# Fitting a nanobody to L-rhamnose mutarotase

This site on bacterial L-rhamnose mutarotase poses a problem of mixed chemistry. Aromatic and aliphatic side chains lie near acids, arginines and exposed backbone, so a binder must cover nonpolar surface while accommodating polar groups and both signs of charge. All structures and binding changes here are computational predictions, not laboratory measurements.

Target sequence: MRRYAQVIQLRPEFKDEYIRYHEKVWPGVLATIEACNIRNYSIFLHGSLLVAYLEYHGEDFEADMRRMAADPETQRWWSIMDPMQEPVAEAPAGTRWLELPEVFHFDGAPIGSDS

Starting nanobody (VHH): QLQLQESGPGLVKPSETLSLTCTVSGGSVSGGGYYWSWIRQPPGKGLEWIGHIFSNGRTDYNPSLKNRVTISVDTSKNQFSLKLSSVTAADTAVYYCARIIIQFNLLDSRGQGTLVTVSS

Co-folded model of the target and the binder:
């Protein structure tokens, strides 16, 4: 399992629209995320900064991401999201989402497993 | 299988415009979630991102090049193109077109590259 954290800016004029879309993410988009072995996917907002966190449980991340990107409903979803977003200033040229290094992790003991 | 093929002149004179086309087969330039990118590698140096275009025509360019760069898409021909104006010897490089998955900045597919030499 691998953990990923990313940041991107939300264009301020789209803040309410972005939040409304994420209150009811399309079922096909959610199904694709799950089928691509992604779990615990959250997006946090601070001002205009979007902070995404997800956990990947698959065996081949690049193959799963290519499968997700090939999904037509996911493509339609992303065509709506991309105009609302722009890279943070420190993002490397040619990238949109800035990948964040993990500086701390603690698994802790299981808290009364849900499975 | 998605295939990307660069085409265009291999020799360009200083001060002229470098013009390249990427022909896409086995997929469409119209899909969301991808950027269609131009990347170059000057001799003995690392890869440098030139710019990219989204299927709706939005572009982003490397700030160091942006005054000289135009990237466009032709959905009817399933192609996207690069124009780089006012070239000098510093623009000699192998030029690649690529499809990038936006979410994770993942190189999905890349052309084999074409050398463009700027020389009189």
């Amino acid at each position: 399992m691998r953990r990923y954290a990313q940041v991107i800016q939300l264009r301020p004029e789209f803040k309410d629209e972005y939040i409304r879309y994420h209150e009811k993410v399309w079922p096909g988009v959610l199904a694709t995320i799950e089928a691509c072995n992604i779990r615990n996917y959250s997006i946090f907002l601070h001002g205009s900064l979007l902070v995404a966190y997800l956990e990947y449980h698959g065996e081949d991340f690049e193959a799963d991401m290519r499968r997700m990107a090939a999904d037509p409903e996911t493509q339609r979803w992303w065509s709506i999201m991309d105009p609302m977003q722009e890279p943070v200033a420190e993002a490397p040229a040619g990238t949109r989402w800035l990948e964040l290094p993990e500086v701390f992790h603690f698994d802790g003991a299981p808290i009364g497993s849900d499975s | 299988q998605l295939q990307l093929q660069e085409s265009g002149p291999g020799l360009v004179k200083p001060s002229e415009t470098l013009s390249l086309t990427c022909t896409v087969s086995g997929g469409s330039v119209s899909g969301g979630g991808y950027y269609w990118s131009w990347i170059r590698q000057p001799p003995g140096k690392g890869l440098e991102w030139i710019g990219h275009i989204f299927s709706n025509g939005r572009t982003d360019y490397n700030p160091s090049l942006k005054n000289r760069v135009t990237i466009s898409v032709d959905t009817s021909k399933n192609q996207f193109s690069l124009k780089l104006s006012s070239v000098t010897a510093a623009d000699t490089a192998v030029y690649y077109c690529a499809r990038i998955i936006i979410q994770f900045n993942l190189l999905d597919s890349r052309g084999q590259g074409t050398l463009v030499t700027v020389s009189s």

Numbering runs sequentially along each chain, without an antibody scheme, and every edit is to the binder. Of its three binding loops, CDR1 initially meets target Ala69, CDR2 pairs with target Asp82 and Arg96, and CDR3 covers the nonpolar region around target Leu54, Met65 and Trp78.

## Candidate 1

If p.Gly32Leu is engineered into CDR1, the target is predicted to find the binder an essentially unchanged partner. Glycine only grazes the surface, whereas leucine rests against target Gln75 and Arg76. Losses elsewhere, including a hydrogen bond from binder Gln103 to target Gln6, may offset this gain. The starting design stays.

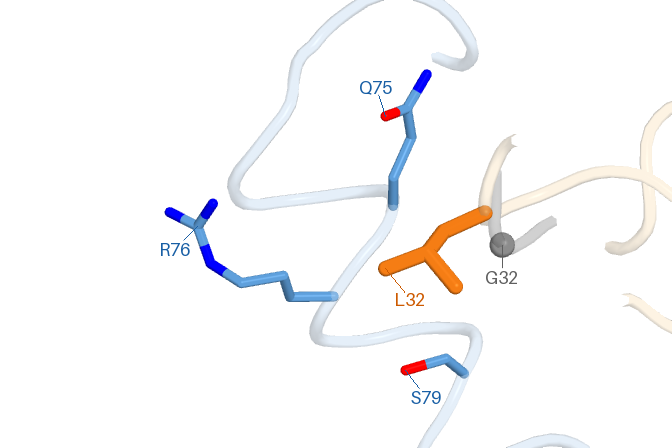
The p.Gly32Leu edit, with the old residue gray, the new orange, and target Gln75, Arg76 and Ser79 blue. Dashes in these pictures mark polar contacts in a single prediction; the description keeps to bonds found in a majority of the models.

## Candidate 2

As long as p.Tyr34Asp, p.Arg58Glu and p.Phe104Tyr are included, the binder is expected to fall far below the best design so far. No reliable pose emerges. The edits remove a ring from target Ala69, turn the salt-bridge partner of target Asp82 into an acid, and add a hydroxyl near target Leu54 and Phe61. Any could contribute.

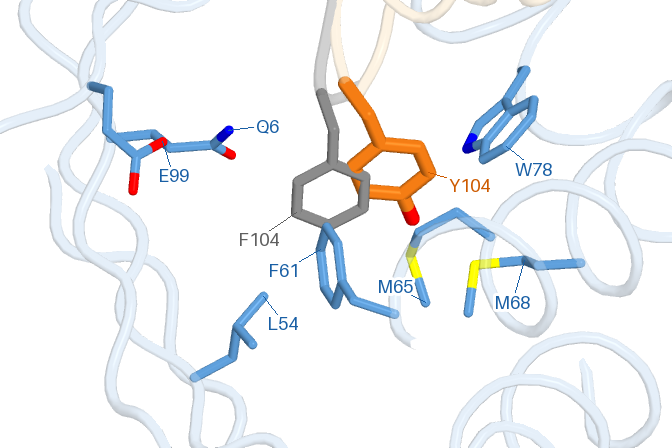
Binder p.Phe104Tyr with target Gln6, Leu54, Phe61 and Met65.

## Candidate 3

Calculations indicate that p.Tyr34Asp, p.Ile101Val and p.Asn105Glu together strongly disfavor complex formation. In the starting CDR3, Ile101 lies against target Arg66, Ala69 and Trp78, and Asn105 hydrogen-bonds to the backbone of target Arg96. Changing their lengths may spoil both fits, but the new geometry is too uncertain to tell.

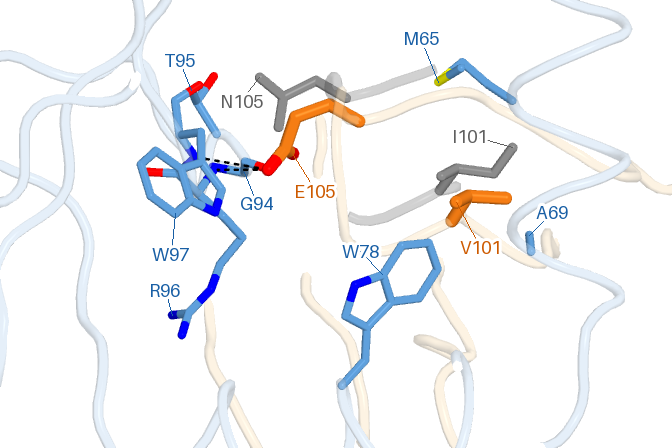
Binder p.Asn105Glu and p.Ile101Val with target Ala69, Trp78, Thr95 and Arg96.

## Candidate 4

If p.Arg58His is introduced into CDR2, predicted binding stays about the same. Histidine gives up the salt bridge to target Asp82 and makes no lasting contact. Arginine, however, also sits near the like charge of target Arg96, so lost attraction and relieved repulsion may cancel. The edit is not retained.

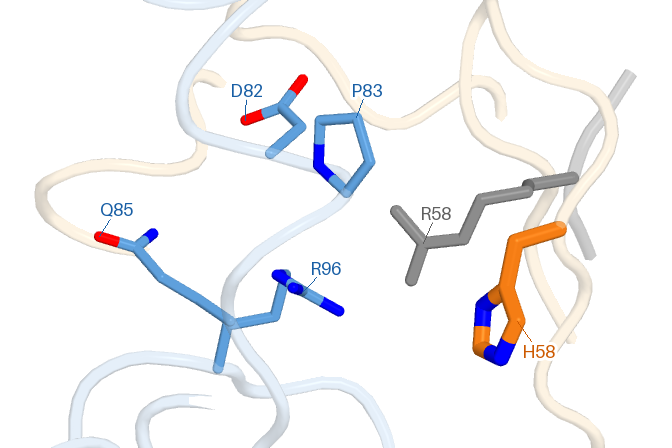
Binder p.Arg58His with target Asp82, Pro83 and Arg96.

## Candidate 5

With p.Tyr34Asp, p.Arg58Phe and p.Phe104Tyr included, the binder is predicted to trail the best design so far by a wide margin. It cannot be placed reliably. Every candidate carrying Asp34 fares this way, suggesting that binder Tyr34's packing and hydrogen bond at target Ala69 matter, although that edit is never tested alone.

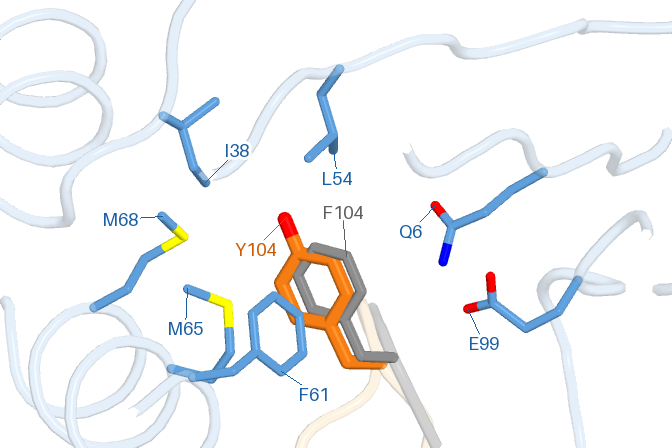
Binder p.Phe104Tyr with target Ile38, Leu54, Phe61 and Met65.

## Candidate 6

Calculations indicate that p.Gly32Ser, p.Tyr34Phe and p.Leu106Val disfavor complex formation. Binder Ser32 meets target Ser79, and binder Val106 preserves contact with target Glu62 and Met65. Binder Phe34 still covers target Ala69 but has no hydroxyl to bond to its backbone, and binder Gln103 loses a hydrogen bond to target Gln6. These polar losses may explain the decline.

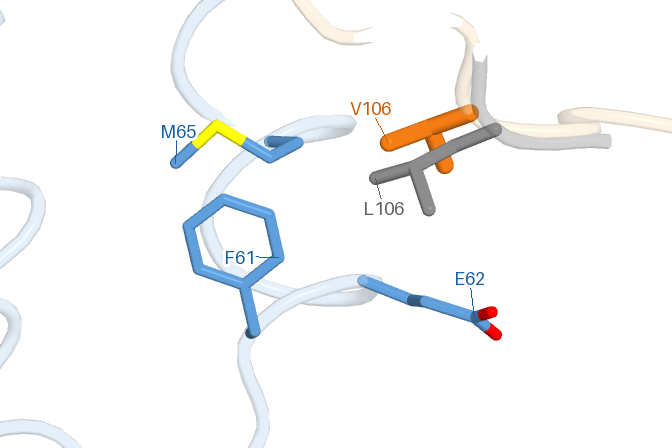
Binder p.Leu106Val with target Phe61, Glu62 and Met65.

## Candidate 7

If p.Arg58Asn, p.Ile101Val and p.Asp108Arg are built in, the target is expected to find a far looser partner. Binder Asp108 ordinarily forms a salt bridge with target Arg66, so arginine could replace attraction with repulsion. With combined edits and no dependable structure, this remains an inference.

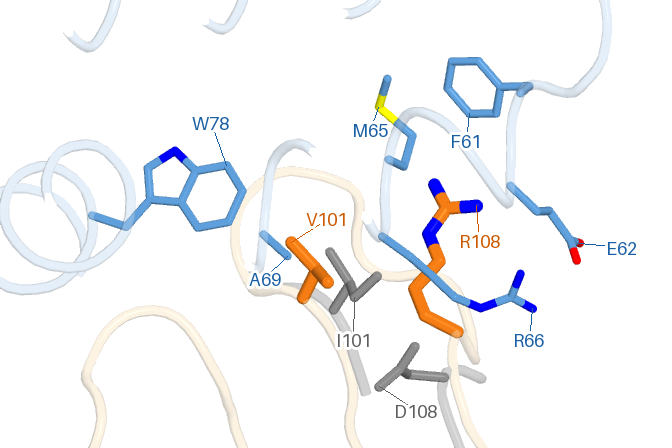
Binder p.Ile101Val and p.Asp108Arg with target Arg66, Ala69 and Trp78.

## Candidate 8

As long as p.Asn105Asp is included, the binder is predicted to outbind the best design so far. Aspartate keeps this CDR3 position's contact with target Thr95 and its hydrogen bond to the backbone of target Arg96. It adds packing against that arginine and a bond to the backbone of target Trp97. A carboxylate of similar size probably suits the loop's backbone NH groups and nearby positive charge. The edit is carried forward.

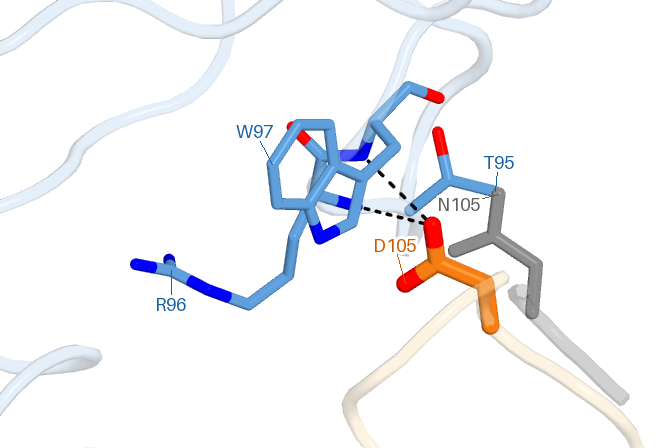
Binder p.Asn105Asp with target Thr95, Arg96 and Trp97.

## Candidate 9

Calculations indicate that p.Gly31Ala, p.Tyr34His and p.Tyr35Arg, all in CDR1, strongly disfavor association. Before editing, binder Tyr35 bonds to the backbone of target Gly94 and leans on target Arg96. An arginine there could be repelled, but no trustworthy pose is available to separate the effects.

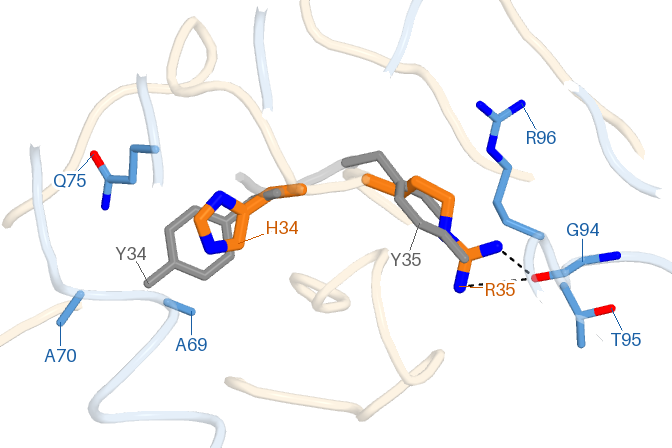
Binder p.Tyr35Arg and p.Tyr34His with target Ala69, Gly94 and Arg96.

## Candidate 10

If p.Gly33Ala, p.Tyr34Leu and p.Phe54Trp are introduced, the modelled binder becomes a much looser partner. Binder Ala33 gains packing against target Ala69, Gln75 and Trp78, but binder Leu34 cannot supply tyrosine's hydrogen bond. Target Arg96 also loses its packing with binder positions 35 and 54 and its salt bridge with binder Asp60. These losses apparently outweigh the added contact.

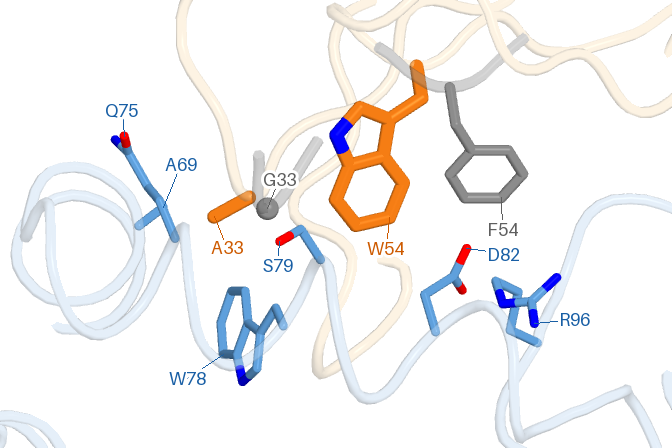
Binder p.Phe54Trp and p.Gly33Ala with target Gln75, Trp78, Asp82 and Arg96.

## Candidate 11

As long as p.Asp105Glu is present, the binder is expected to bind far more weakly than the best design so far. Glutamate still bonds to the backbone of target Arg96, but loses the packing against that residue and the bond to target Trp97. Since the charge is unchanged, the extra methylene probably carries the carboxylate out of position.

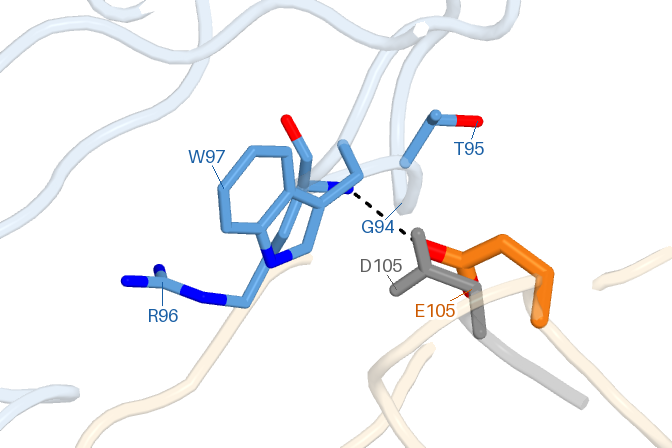
Binder p.Asp105Glu with target Thr95, Arg96 and Trp97.

## Candidate 12

Calculations indicate that p.Phe54Val, p.Arg58Asn and p.Asp108Arg weigh heavily against complex formation, leaving no credible pose. Valine removes the CDR2 ring that lies against target Asp82 and Arg96. The charge reversal facing target Arg66 is again suspect, as in candidate 7, though both candidates also share p.Arg58Asn.

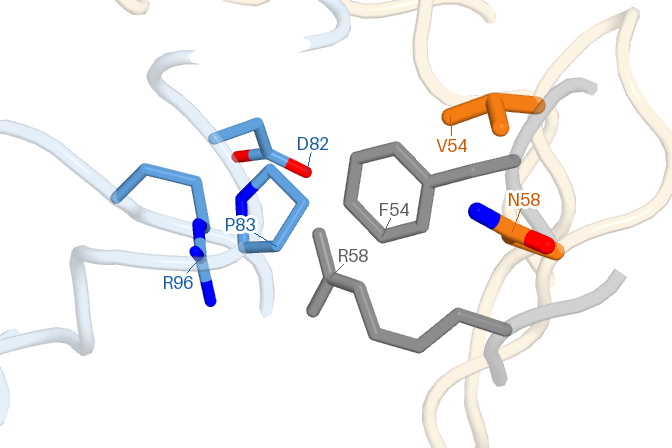
Binder p.Arg58Asn and p.Phe54Val with target Asp82, Pro83 and Arg96.

## Candidate 13

If p.Gly31Thr, p.Gly32Leu and p.Asp60Glu are engineered in, the target is predicted to find a tighter partner. Binder Thr31 only brushes target Gln75, while binder Leu32 covers target Gln75, Arg76 and Ser79. Binder Glu60 maintains the salt bridge to target Arg96. Leucine's packing may help, but it is neutral alone in candidate 1, so it cannot take sole credit. All three edits are carried forward.

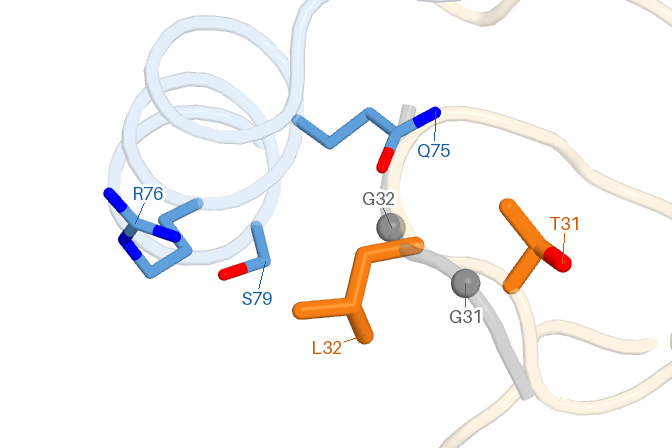
Binder p.Gly32Leu and p.Gly31Thr with target Gln75, Arg76 and Ser79.

## Candidate 14

With p.Asn56Asp, p.Gln103Trp and p.Leu107Ile included, the binder is expected to outbind the best design so far. In CDR3, Gln103 bonds to target Tyr41 and touches target Trp78 and Trp97. Tryptophan bonds to target Gln6 instead and extends the packing to target Ile38, Tyr41, Leu54, Met65 and Met68.

Binder Asp56 scarcely reaches target Pro83, and binder Ile107 keeps a backbone hydrogen bond to target Arg66. Filling the nonpolar pocket is therefore the likeliest explanation, though it is not isolated here. All three edits are kept.

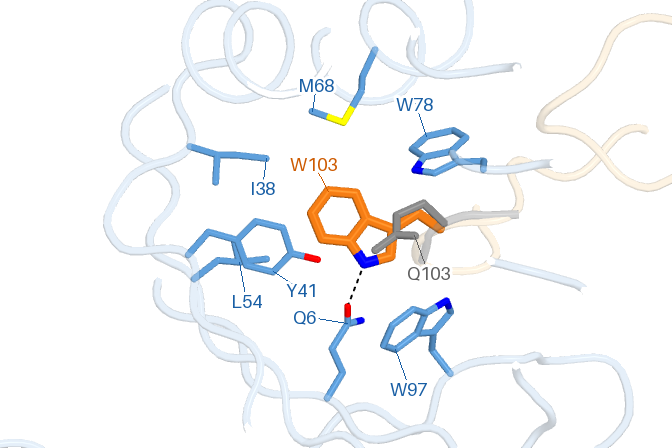
Binder p.Gln103Trp with target Gln6, Ile38, Tyr41, Trp78 and Trp97.

## Candidate 15

Calculations indicate that p.Arg58Pro disfavors complex formation. Proline loses the salt bridge to target Asp82 and the packing against target Pro83. Histidine gives up the same bridge without penalty in an earlier background, so the cost may lie in the newer Pro83 contact or in proline's constraint on the CDR2 backbone.

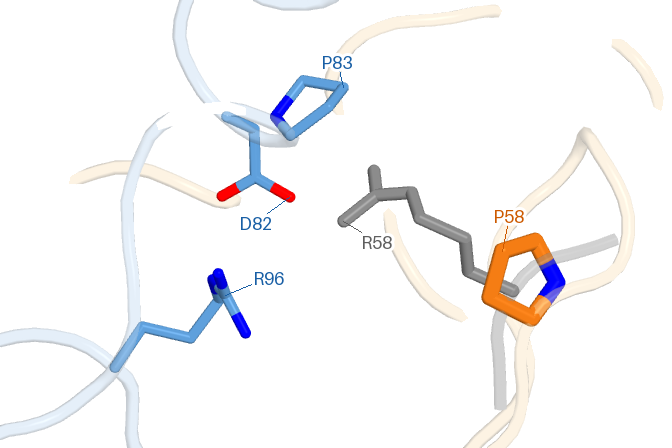
Binder p.Arg58Pro with target Asp82, Pro83 and Arg96.

## Candidate 16

If p.Leu106Lys is placed in CDR3, the target is predicted to find a looser partner. Lysine retains contact with target Met65 and adds a salt bridge to target Glu62, so the contacts do not explain the result. Stripping water from the charge may cost more than the bridge returns.

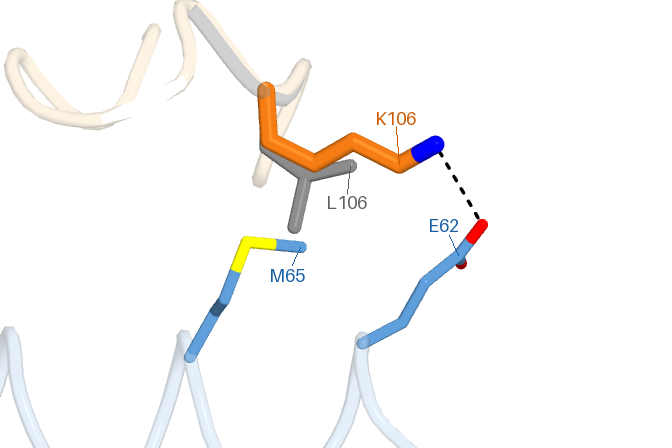
Binder p.Leu106Lys with target Glu62 and Met65.

## Candidate 17

As long as p.Ile102Lys, p.Trp103Phe and p.Ile107Glu are included, the binder is expected to underperform the best design so far. Binder Lys102 gains a salt bridge to target Asp82. However, binder Phe103 loses the bond to target Gln6 and contact with target Trp97, while binder Glu107 and Tyr34 lose their bonds to target Arg66 and Ala69, respectively. The new bridge seems insufficient compensation.

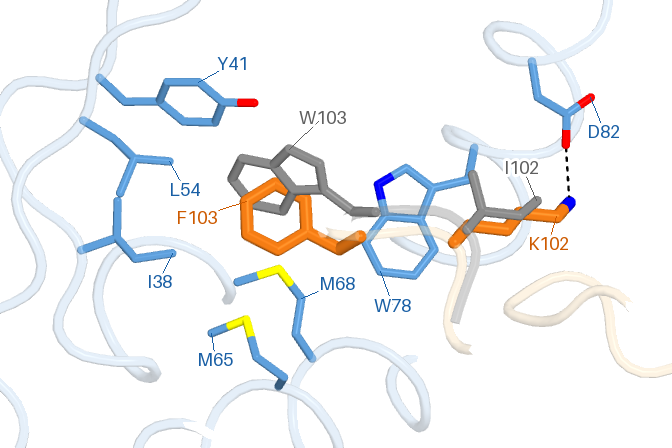
Binder p.Trp103Phe and p.Ile102Lys with target Tyr41, Leu54, Trp78 and Asp82.

## Candidate 18

Calculations indicate that p.Phe104Ile strongly disfavors complex formation. The CDR3 phenylalanine spans target Tyr4, Gln6, Leu54, Phe61, Met65 and Glu99, of which isoleucine reaches only Phe61 and Met65. Neighboring binder Trp103 also loses its hydrogen bond. Both side chains are hydrophobic, so the ring's reach and flat shape probably make the difference.

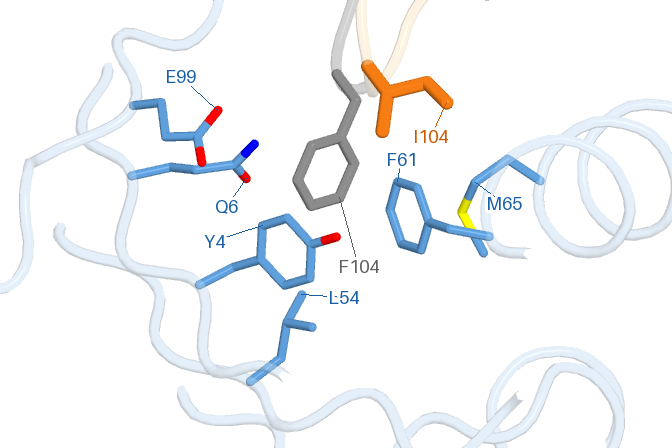
Binder p.Phe104Ile with target Tyr4, Gln6, Leu54, Phe61, Met65 and Glu99.

## Candidate 19

If p.Trp103Glu is introduced, the modelled binder becomes a looser partner. Like the original glutamine, glutamate bonds to target Tyr41 and touches target Trp78 and Trp97, but it gives up target Ile38, Leu54, Met65 and Met68. It probably underfills the pocket while bringing charge into nonpolar surroundings.

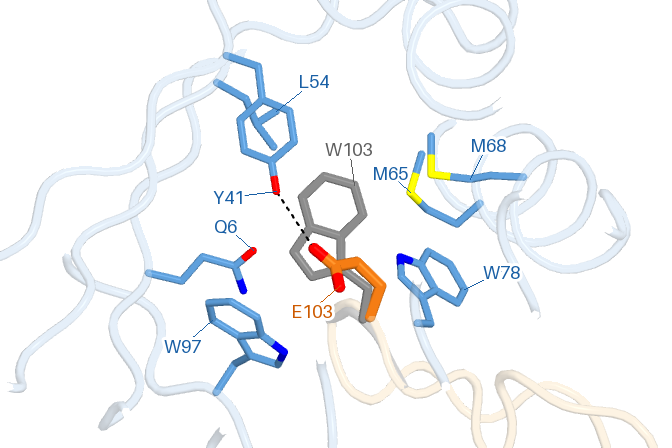
Binder p.Trp103Glu with target Tyr41, Leu54, Met65, Trp78 and Trp97.

## What this target wants from a binder

The overall best design is candidate 14: QLQLQESGPGLVKPSETLSLTCTVSGGSVSTLGYYWSWIRQPPGKGLEWIGHIFSDGRTEYNPSLKNRVTISVDTSKNQFSLKLSSVTAADTAVYYCARIIIWFDLIDSRGQGTLVTVSS

It carries p.Gly31Thr, p.Gly32Leu, p.Asn56Asp, p.Asp60Glu, p.Gln103Trp, p.Asn105Asp and p.Leu107Ile, and its predicted binding is far better than the starting design's, with a confidently modelled interface.

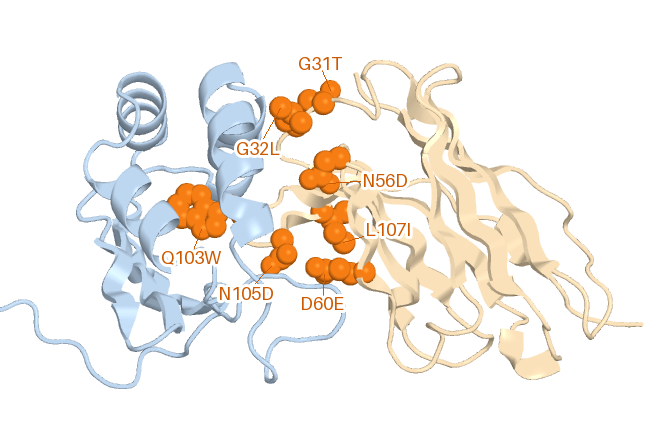
The whole final complex, with the target pale blue, the binder pale orange, and side chains that differ from the start as orange spheres.

The predictions favor an interface centered on binder positions 103 to 105, each supported by single edits. Position 103 suits tryptophan, which combines broad nonpolar packing with a hydrogen bond. Position 104 suits phenylalanine's flat ring, and position 105 suits a short carboxylate facing the backbone of target Arg96 and Trp97.

Evidence for the surrounding positions is less direct because it comes mostly from combined edits. The favored binder keeps tyrosines at 34 and 35 to bond to target backbone, Phe54 and an acid at 60 beside target Arg96, and Asp108 opposite target Arg66. Its Leu32, Ile101 and Leu106 supply nonpolar packing.

The predictions argue against a smaller aliphatic residue at binder position 104, a longer acid at 105, glutamate at 103, lysine at 106 and proline at 58. They also caution against aspartate at 34 and arginine at 108. At this site, they favor a close match of shape and hydrogen bonding over an additional salt bridge.